# A nanobody against antibiotic biosynthesis monooxygenase

Target, antibiotic biosynthesis monooxygenase: MIARVWRGWTEPADADEYEAFVTETVFPDAKHEIADLESFEVLRRDAGGEVEFVTIARFASWDGVEAFAGEDHETAHVPDRAEELLARYEETVAHYEVRS

Starting nanobody, numbered sequentially rather than by an antibody scheme: EVQLVESGGGVVQPGGSLRLSCAASGFTFGEYEMSWVRQAPGKGPEWVSSISWDGGSTLYADSVKGRFTISRDNSKNTLYLQMNSLRPEDTALYYCAKERATRPGFHYSSQGTLVTVSS

Structure prediction before any mutation:
């Protein structure tokens, strides 16, 4: 089991729209397309003048990670809709082996 | 599950017009950038035009600028390409393509619609 963890920030005014895009479109569509995408979580907190989001996607295998993110899976890909809503984001993505 | 089905191709004389449609299903159409790509016989794919998720921004290849107009109707899950002042070099199989949300590149339709411009 592999966890893919990524962080992004929005202005407060854009936070609800970004959350809806990620939780209602991006991950549901990916879950239908990729059998090895087991689950996802989207975490949110106020971070001063910005809203911080953490996305955690769990994959059964590295094949699932590559189906989701491509061969260059450590580089973040941001679709146009998300690029318009995010104030800033991590350029790279961390992957973890799940131990529990 | 992503399905993209083009229609509206045909045979037309130089200077003529055609309107292509792409019916989309299996994803949330109104949240993604869409594109038209064409492939002439014996050649590689050529990007033609792109439109943002809400239709607010459009881009065109220099070869079609001023003659082609991309549009979308998100209430009907449909992408359009209006082609005016058609030329023989516009002869190609035309595909619509969907932006991938989580990785680079586009998801292309499997069939396309044929446009033939001949005198």

Every structure and binding outcome here was computed, not measured.

## The binder's loops and the target's E66–G70 stretch

E31D with T102F left the binder's predicted hold on the target looser than that of the starting design. The shorter D31 kept the salt bridge to target R81 and hydrogen-bonded to T25, but no longer reached F21. Binder F102 gave up threonine's hydrogen bond to the target F68 backbone and lay against D29, A30, I34 and F68. Several neighbouring contacts also rearranged, and neither swap could be blamed alone. The starting design remained the incumbent, the best design so far and the base for the next variant.

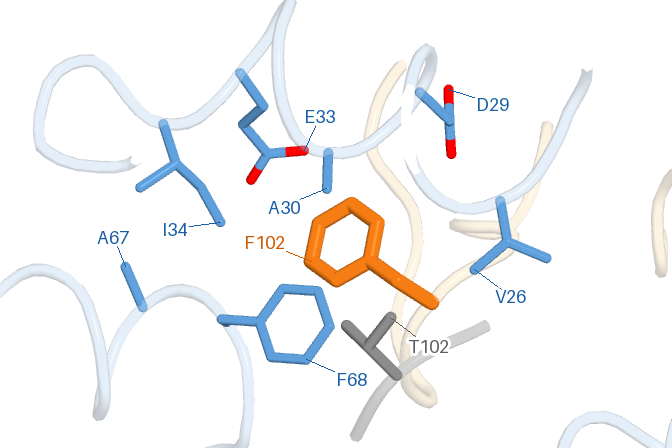
T102F near target D29, A30, I34 and F68, with the old side chain gray, the new one orange and target residues blue. Each close-up shows one of several predicted models, with close polar atoms joined by dashes; the description keeps to bonds found in a majority of the models.

Carrying E33L and T102P, the binder was predicted to attach far less firmly, and it had no reliable placement on the target. E33L removed a negative charge near target D80, while T102P removed the hydrogen bond to F68. Proline may also have distorted the loop, though the two swaps were not separated.

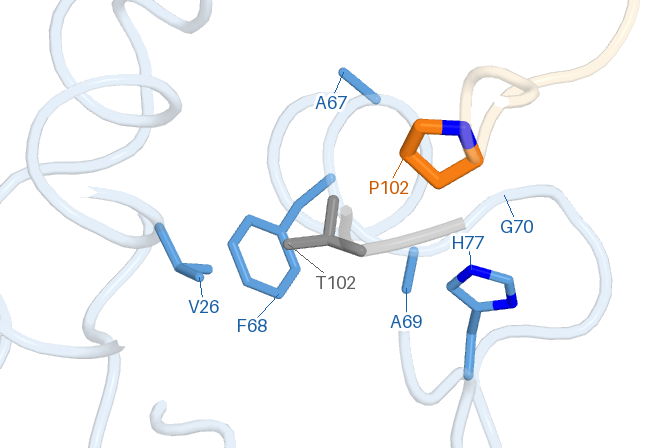
T102P laid onto the incumbent's pose, near target A67, F68, A69 and H77.

R103L, placed in the incumbent, shifted modelled binding very unfavorably and left the pose uncertain. Binder R103 had hydrogen-bonded to the backbone of target E66 and A67, rested along F68, A69 and G70, and made a backbone hydrogen bond with H77. Arginine suits the exposed carbonyls at a helix end, to which a leucine side chain can donate nothing.

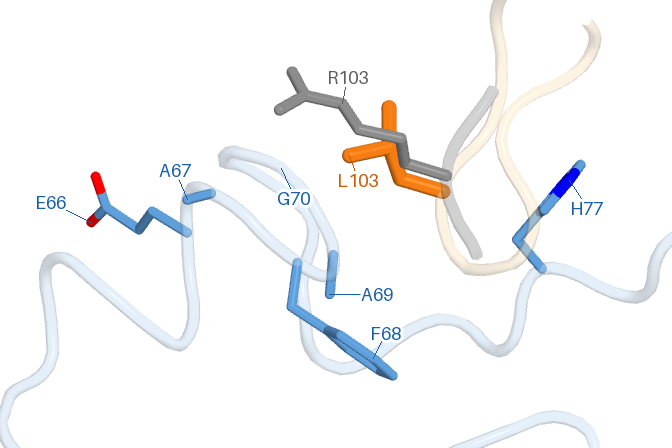
R103L beside target E66 through G70 and H77.

With R103F, the complex was predicted to be much less stable, again without a dependable pose. A larger, flat side chain did not replace arginine either, which suggested that this site needed hydrogen-bond donors as well as bulk.

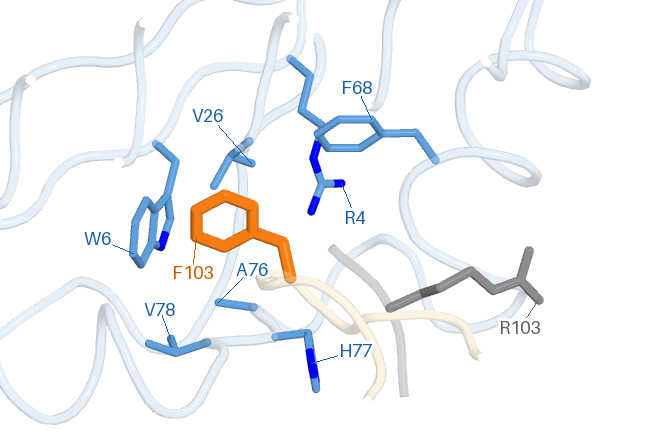
R103F overlaid on the incumbent's pose, with target R4, W6, F68 and H77.

The W53R and R100T variant was expected to bind far more weakly than the incumbent, and no clear binding mode emerged. Binder W53 had leaned on target R81 and hydrogen-bonded to E84, so an arginine there may have been repelled by R81. Binder R100 had a backbone hydrogen bond with target H77, and its share of the loss was unknown.

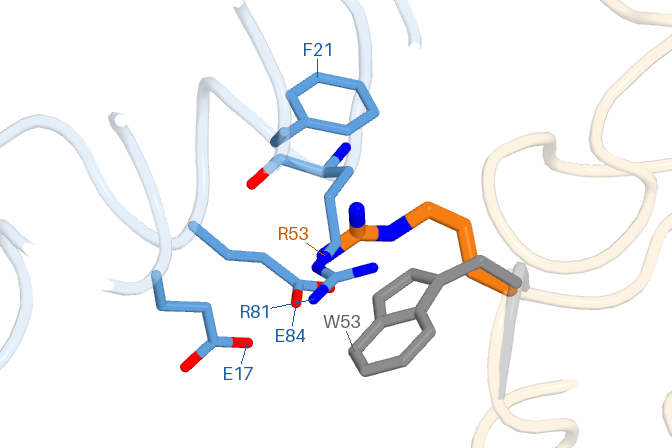
W53R laid onto the incumbent's pose, near target E17, F21, R81 and E84.

According to the prediction, T102L bound far worse than the incumbent and could not be placed with confidence. Threonine had both touched target F68 and hydrogen-bonded to its backbone. This single swap suggested that the small, hydroxyl-bearing side chain supplied something that extra hydrophobic surface could not.

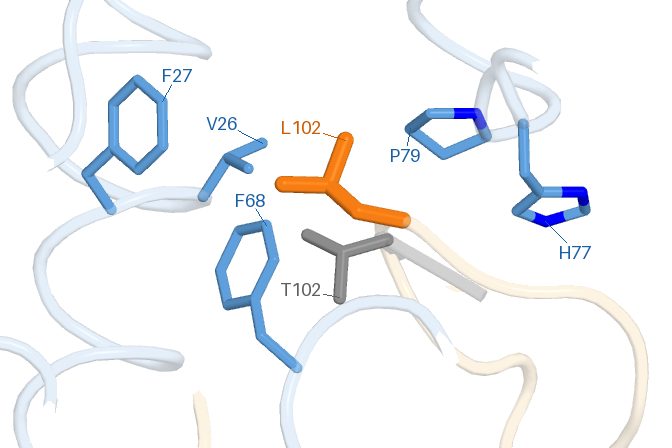
T102L among target V26, F27, F68, H77 and P79.

## Around target D29, D80 and H77

Y32V left the computed hold on the target much looser, with no settled pose. Binder Y32 had rested on target T25 and hydrogen-bonded to D29. Valine has neither the reach nor the hydroxyl for this, but its branching next to the backbone could also have altered the loop, so the lost contacts were not necessarily the cause.

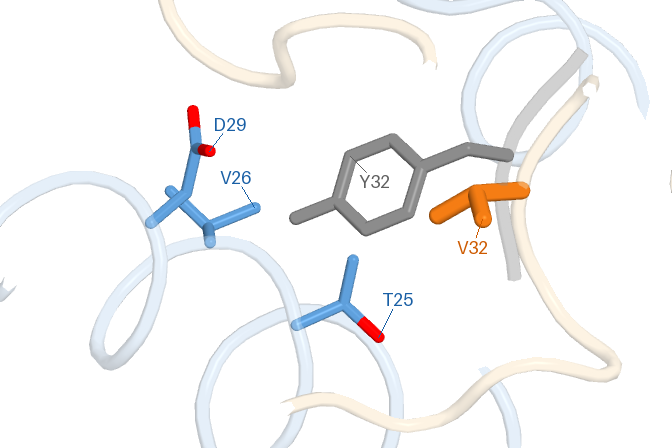
Y32V facing target T25, V26 and D29.

Carrying Y32R and P104V, the binder was expected to attach much less firmly. Arginine could in principle have paired with target D29, but no trustworthy pose supported that. The variant also replaced the rigid proline that had sat against target H77, so either swap could have been responsible.

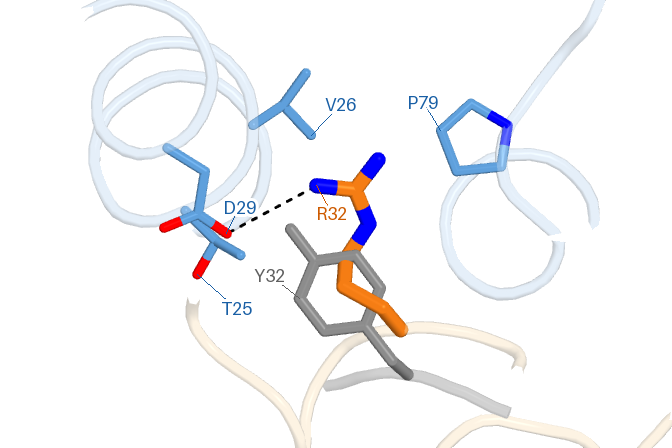
Y32R near target T25, V26, D29 and P79.

E33H, placed in the incumbent, shifted predicted binding unfavorably. Locally it looked helpful, since a glutamate close to the like-charged target D80 became a histidine that touched and hydrogen-bonded to it. Elsewhere, however, binder A101 lost contact with target V26, and binder R103 lost its bond to the E66 backbone. Those losses may have outweighed the gain.

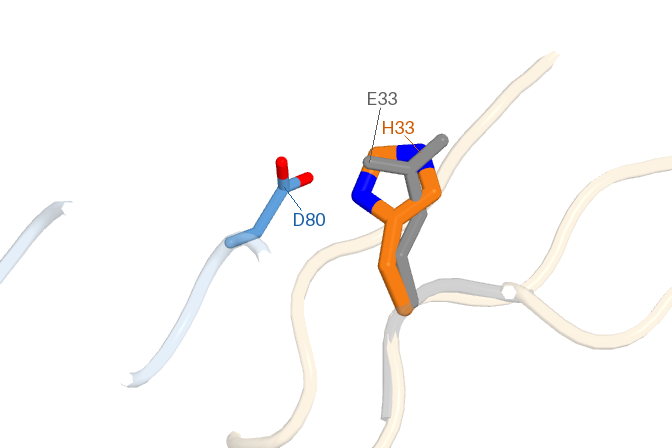
E33H beside target D80.

Once the binder acquired P104R, the modelled complex was less stable. Proline had lain against target H77, whereas arginine only grazed it. The compact ring probably fitted the histidine better and may have steadied the loop. The starting design was still the incumbent.

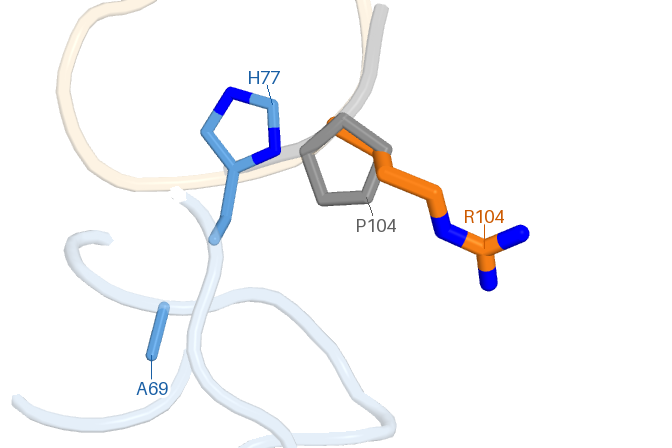
P104R with target A69 and H77.

## The target's patch of F21, V26 and P79

The A101F variant was expected to bind more tightly, and it became the incumbent. Alanine had touched only target V26, while phenylalanine spanned F21, V26 and P79. Covering this nonpolar patch apparently outweighed three losses: the contacts of binder E31 with target F21 and of binder E99 with P79, and the hydrogen bond from binder W53 to E84.

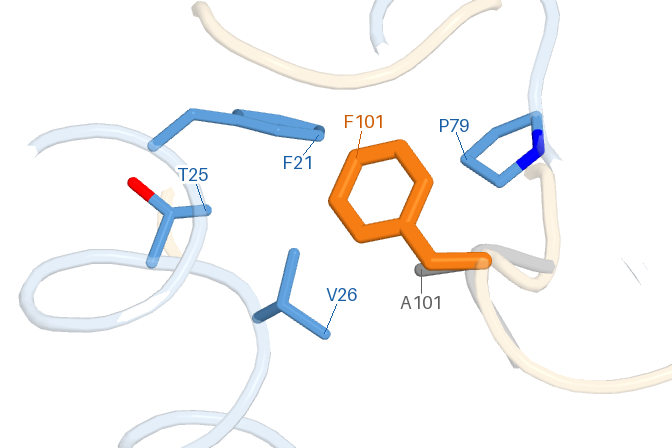
A101F among target F21, T25, V26 and P79.

By the prediction, F101I bound far worse than the new incumbent. Isoleucine kept target V26 and P79 but lost F21, which binder E31 touched again. Reaching F21 from position 101 seemed to matter, and isoleucine's branch at the beta carbon may also have fitted the loop poorly.

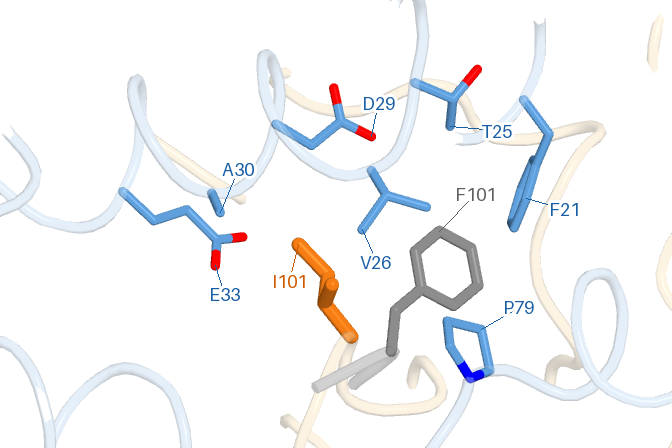
F101I with target F21, T25, V26 and P79.

F27N with F101V left the predicted hold far looser, and the pose was unresolved. Binder F27 had only brushed target D29, though a phenylalanine there often supports the fold of CDR1. Valine was probably too short to span the patch as F101 had, but the pair did not show how much each swap cost.

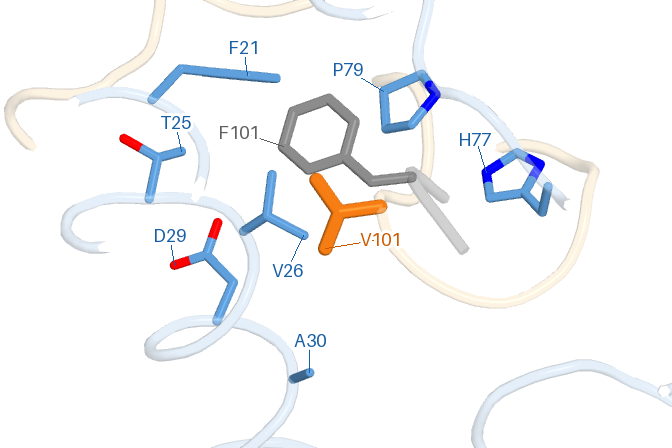
F101V near target F21, V26, H77 and P79.

Carrying Y32P and F101L, the binder was predicted to attach more firmly, and both swaps passed into the incumbent. L101 covered target F21 and P79 but not V26, while P32 made no lasting contact in place of tyrosine's with T25 and D29. Binder E31 regained target F21, and binder E99 regained P79 and hydrogen-bonded to the D80 backbone, although binder V2 lost target E33. Leucine may have left its neighbours more room, or proline may have shaped CDR1 favorably, but neither was tried alone.

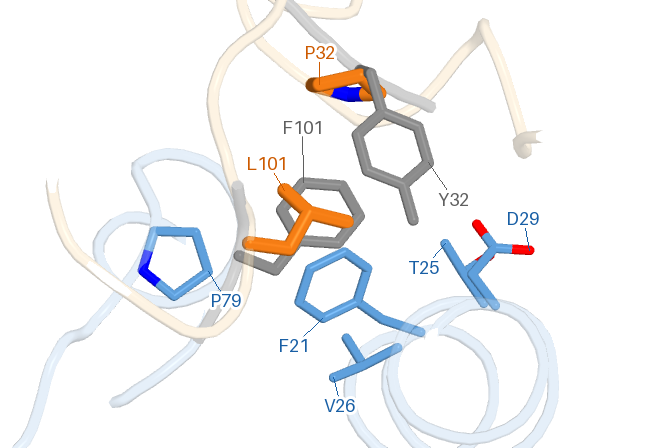
F101L and Y32P with target F21, T25, V26, D29 and P79.

## Around target P79–E84 and F68

E99M, placed in this incumbent, shifted computed binding very unfavorably. Despite its like charge, glutamate had hydrogen-bonded to the backbone of target D80 and rested on P79. Methionine found no stable partner, and the backbone bond between binder R100 and target H77 disappeared too. Glutamate's hydrogen bond was probably worth more than the repulsion cost.

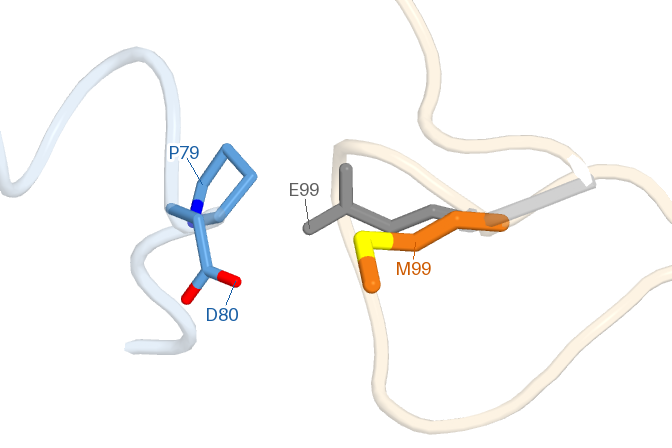
E99M beside target P79 and D80.

The L101V variant was expected to bind far more weakly and had no convincing pose. Leucine had bridged target F21 and P79, and valine is one carbon shorter and beta-branched. Size alone seemed an incomplete explanation, since alanine had supported a pose in the starting design. Together with isoleucine, this pointed to a penalty for branching near the backbone.

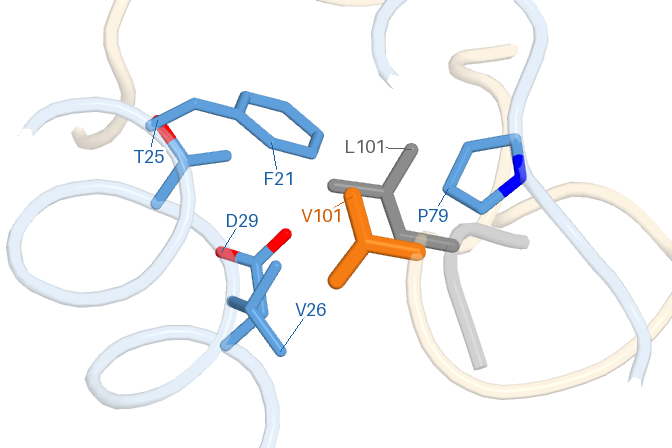
L101V among target F21, T25, V26 and P79.

According to the prediction, W53R with T102A bound far worse than the incumbent, with no reliable arrangement of the complex. The swaps removed the tryptophan that met target R81 and E84 and the threonine that bonded to the F68 backbone. Either loss could have been enough.

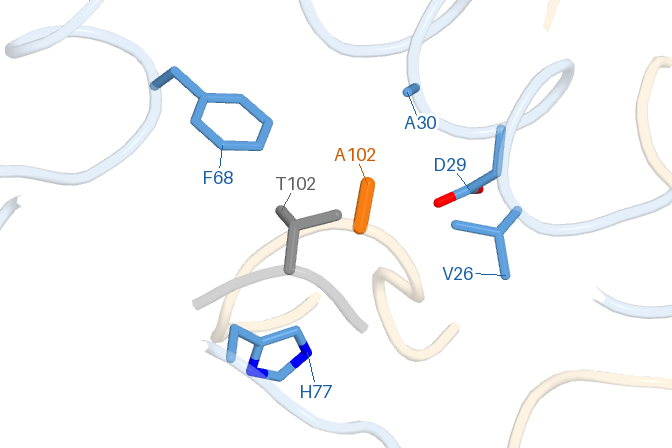
T102A near target V26, D29, F68 and H77.

W53Y with T102R left the modelled hold much looser, and the binder's position was again uncertain. Tyrosine kept a ring for target R81 but may not have reached E84, while arginine was probably too long for threonine's place against F68. Their effects could not be separated, and neither swap was kept.

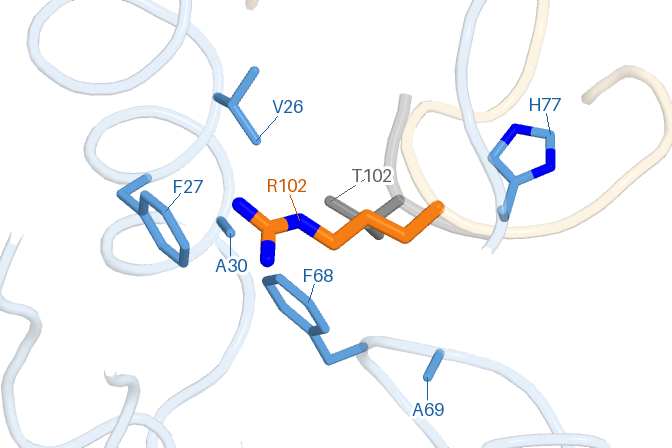
T102R overlaid on the incumbent's pose, with target V26, F27, F68 and H77.

## The whole interface

The best design carried Y32P and A101L relative to the start. It was predicted to bind far better than the starting nanobody, and its interface was modelled with confidence.

Final sequence: EVQLVESGGGVVQPGGSLRLSCAASGFTFGEPEMSWVRQAPGKGPEWVSSISWDGGSTLYADSVKGRFTISRDNSKNTLYLQMNSLRPEDTALYYCAKERLTRPGFHYSSQGTLVTVSS

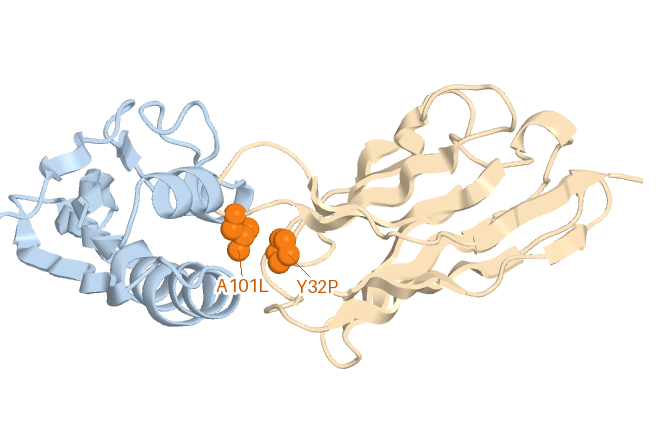
The final complex, with the target pale blue, the binder pale orange and the side chains that differ from the start as orange spheres.

The predictions favored an interface centred on binder residues 99 to 104 in CDR3. Position 101 did best with a sizeable hydrophobic side chain, leucine or phenylalanine, that reached both target F21 and P79. Around it, they favored polar side chains that bonded to the target's backbone: E99 to D80, T102 to F68, and R103 to E66 and A67. Binder R100 and a compact P104 met target H77.

On the flanks, binder E31 formed a salt bridge with target R81, binder W53 met R81 and E84, and binder T28 met T25 and D29, though no single swap tested these positions. Position 32 needed no steady contact when it was proline alongside L101.

The predictions disfavored beta-branched residues at 101, valine at 32, arginine at 104, and hydrophobic replacements at 99, 102 or 103. They also gave no reward for the swaps that removed the binder's acidic E33 or E99, even though both sat close to target D80.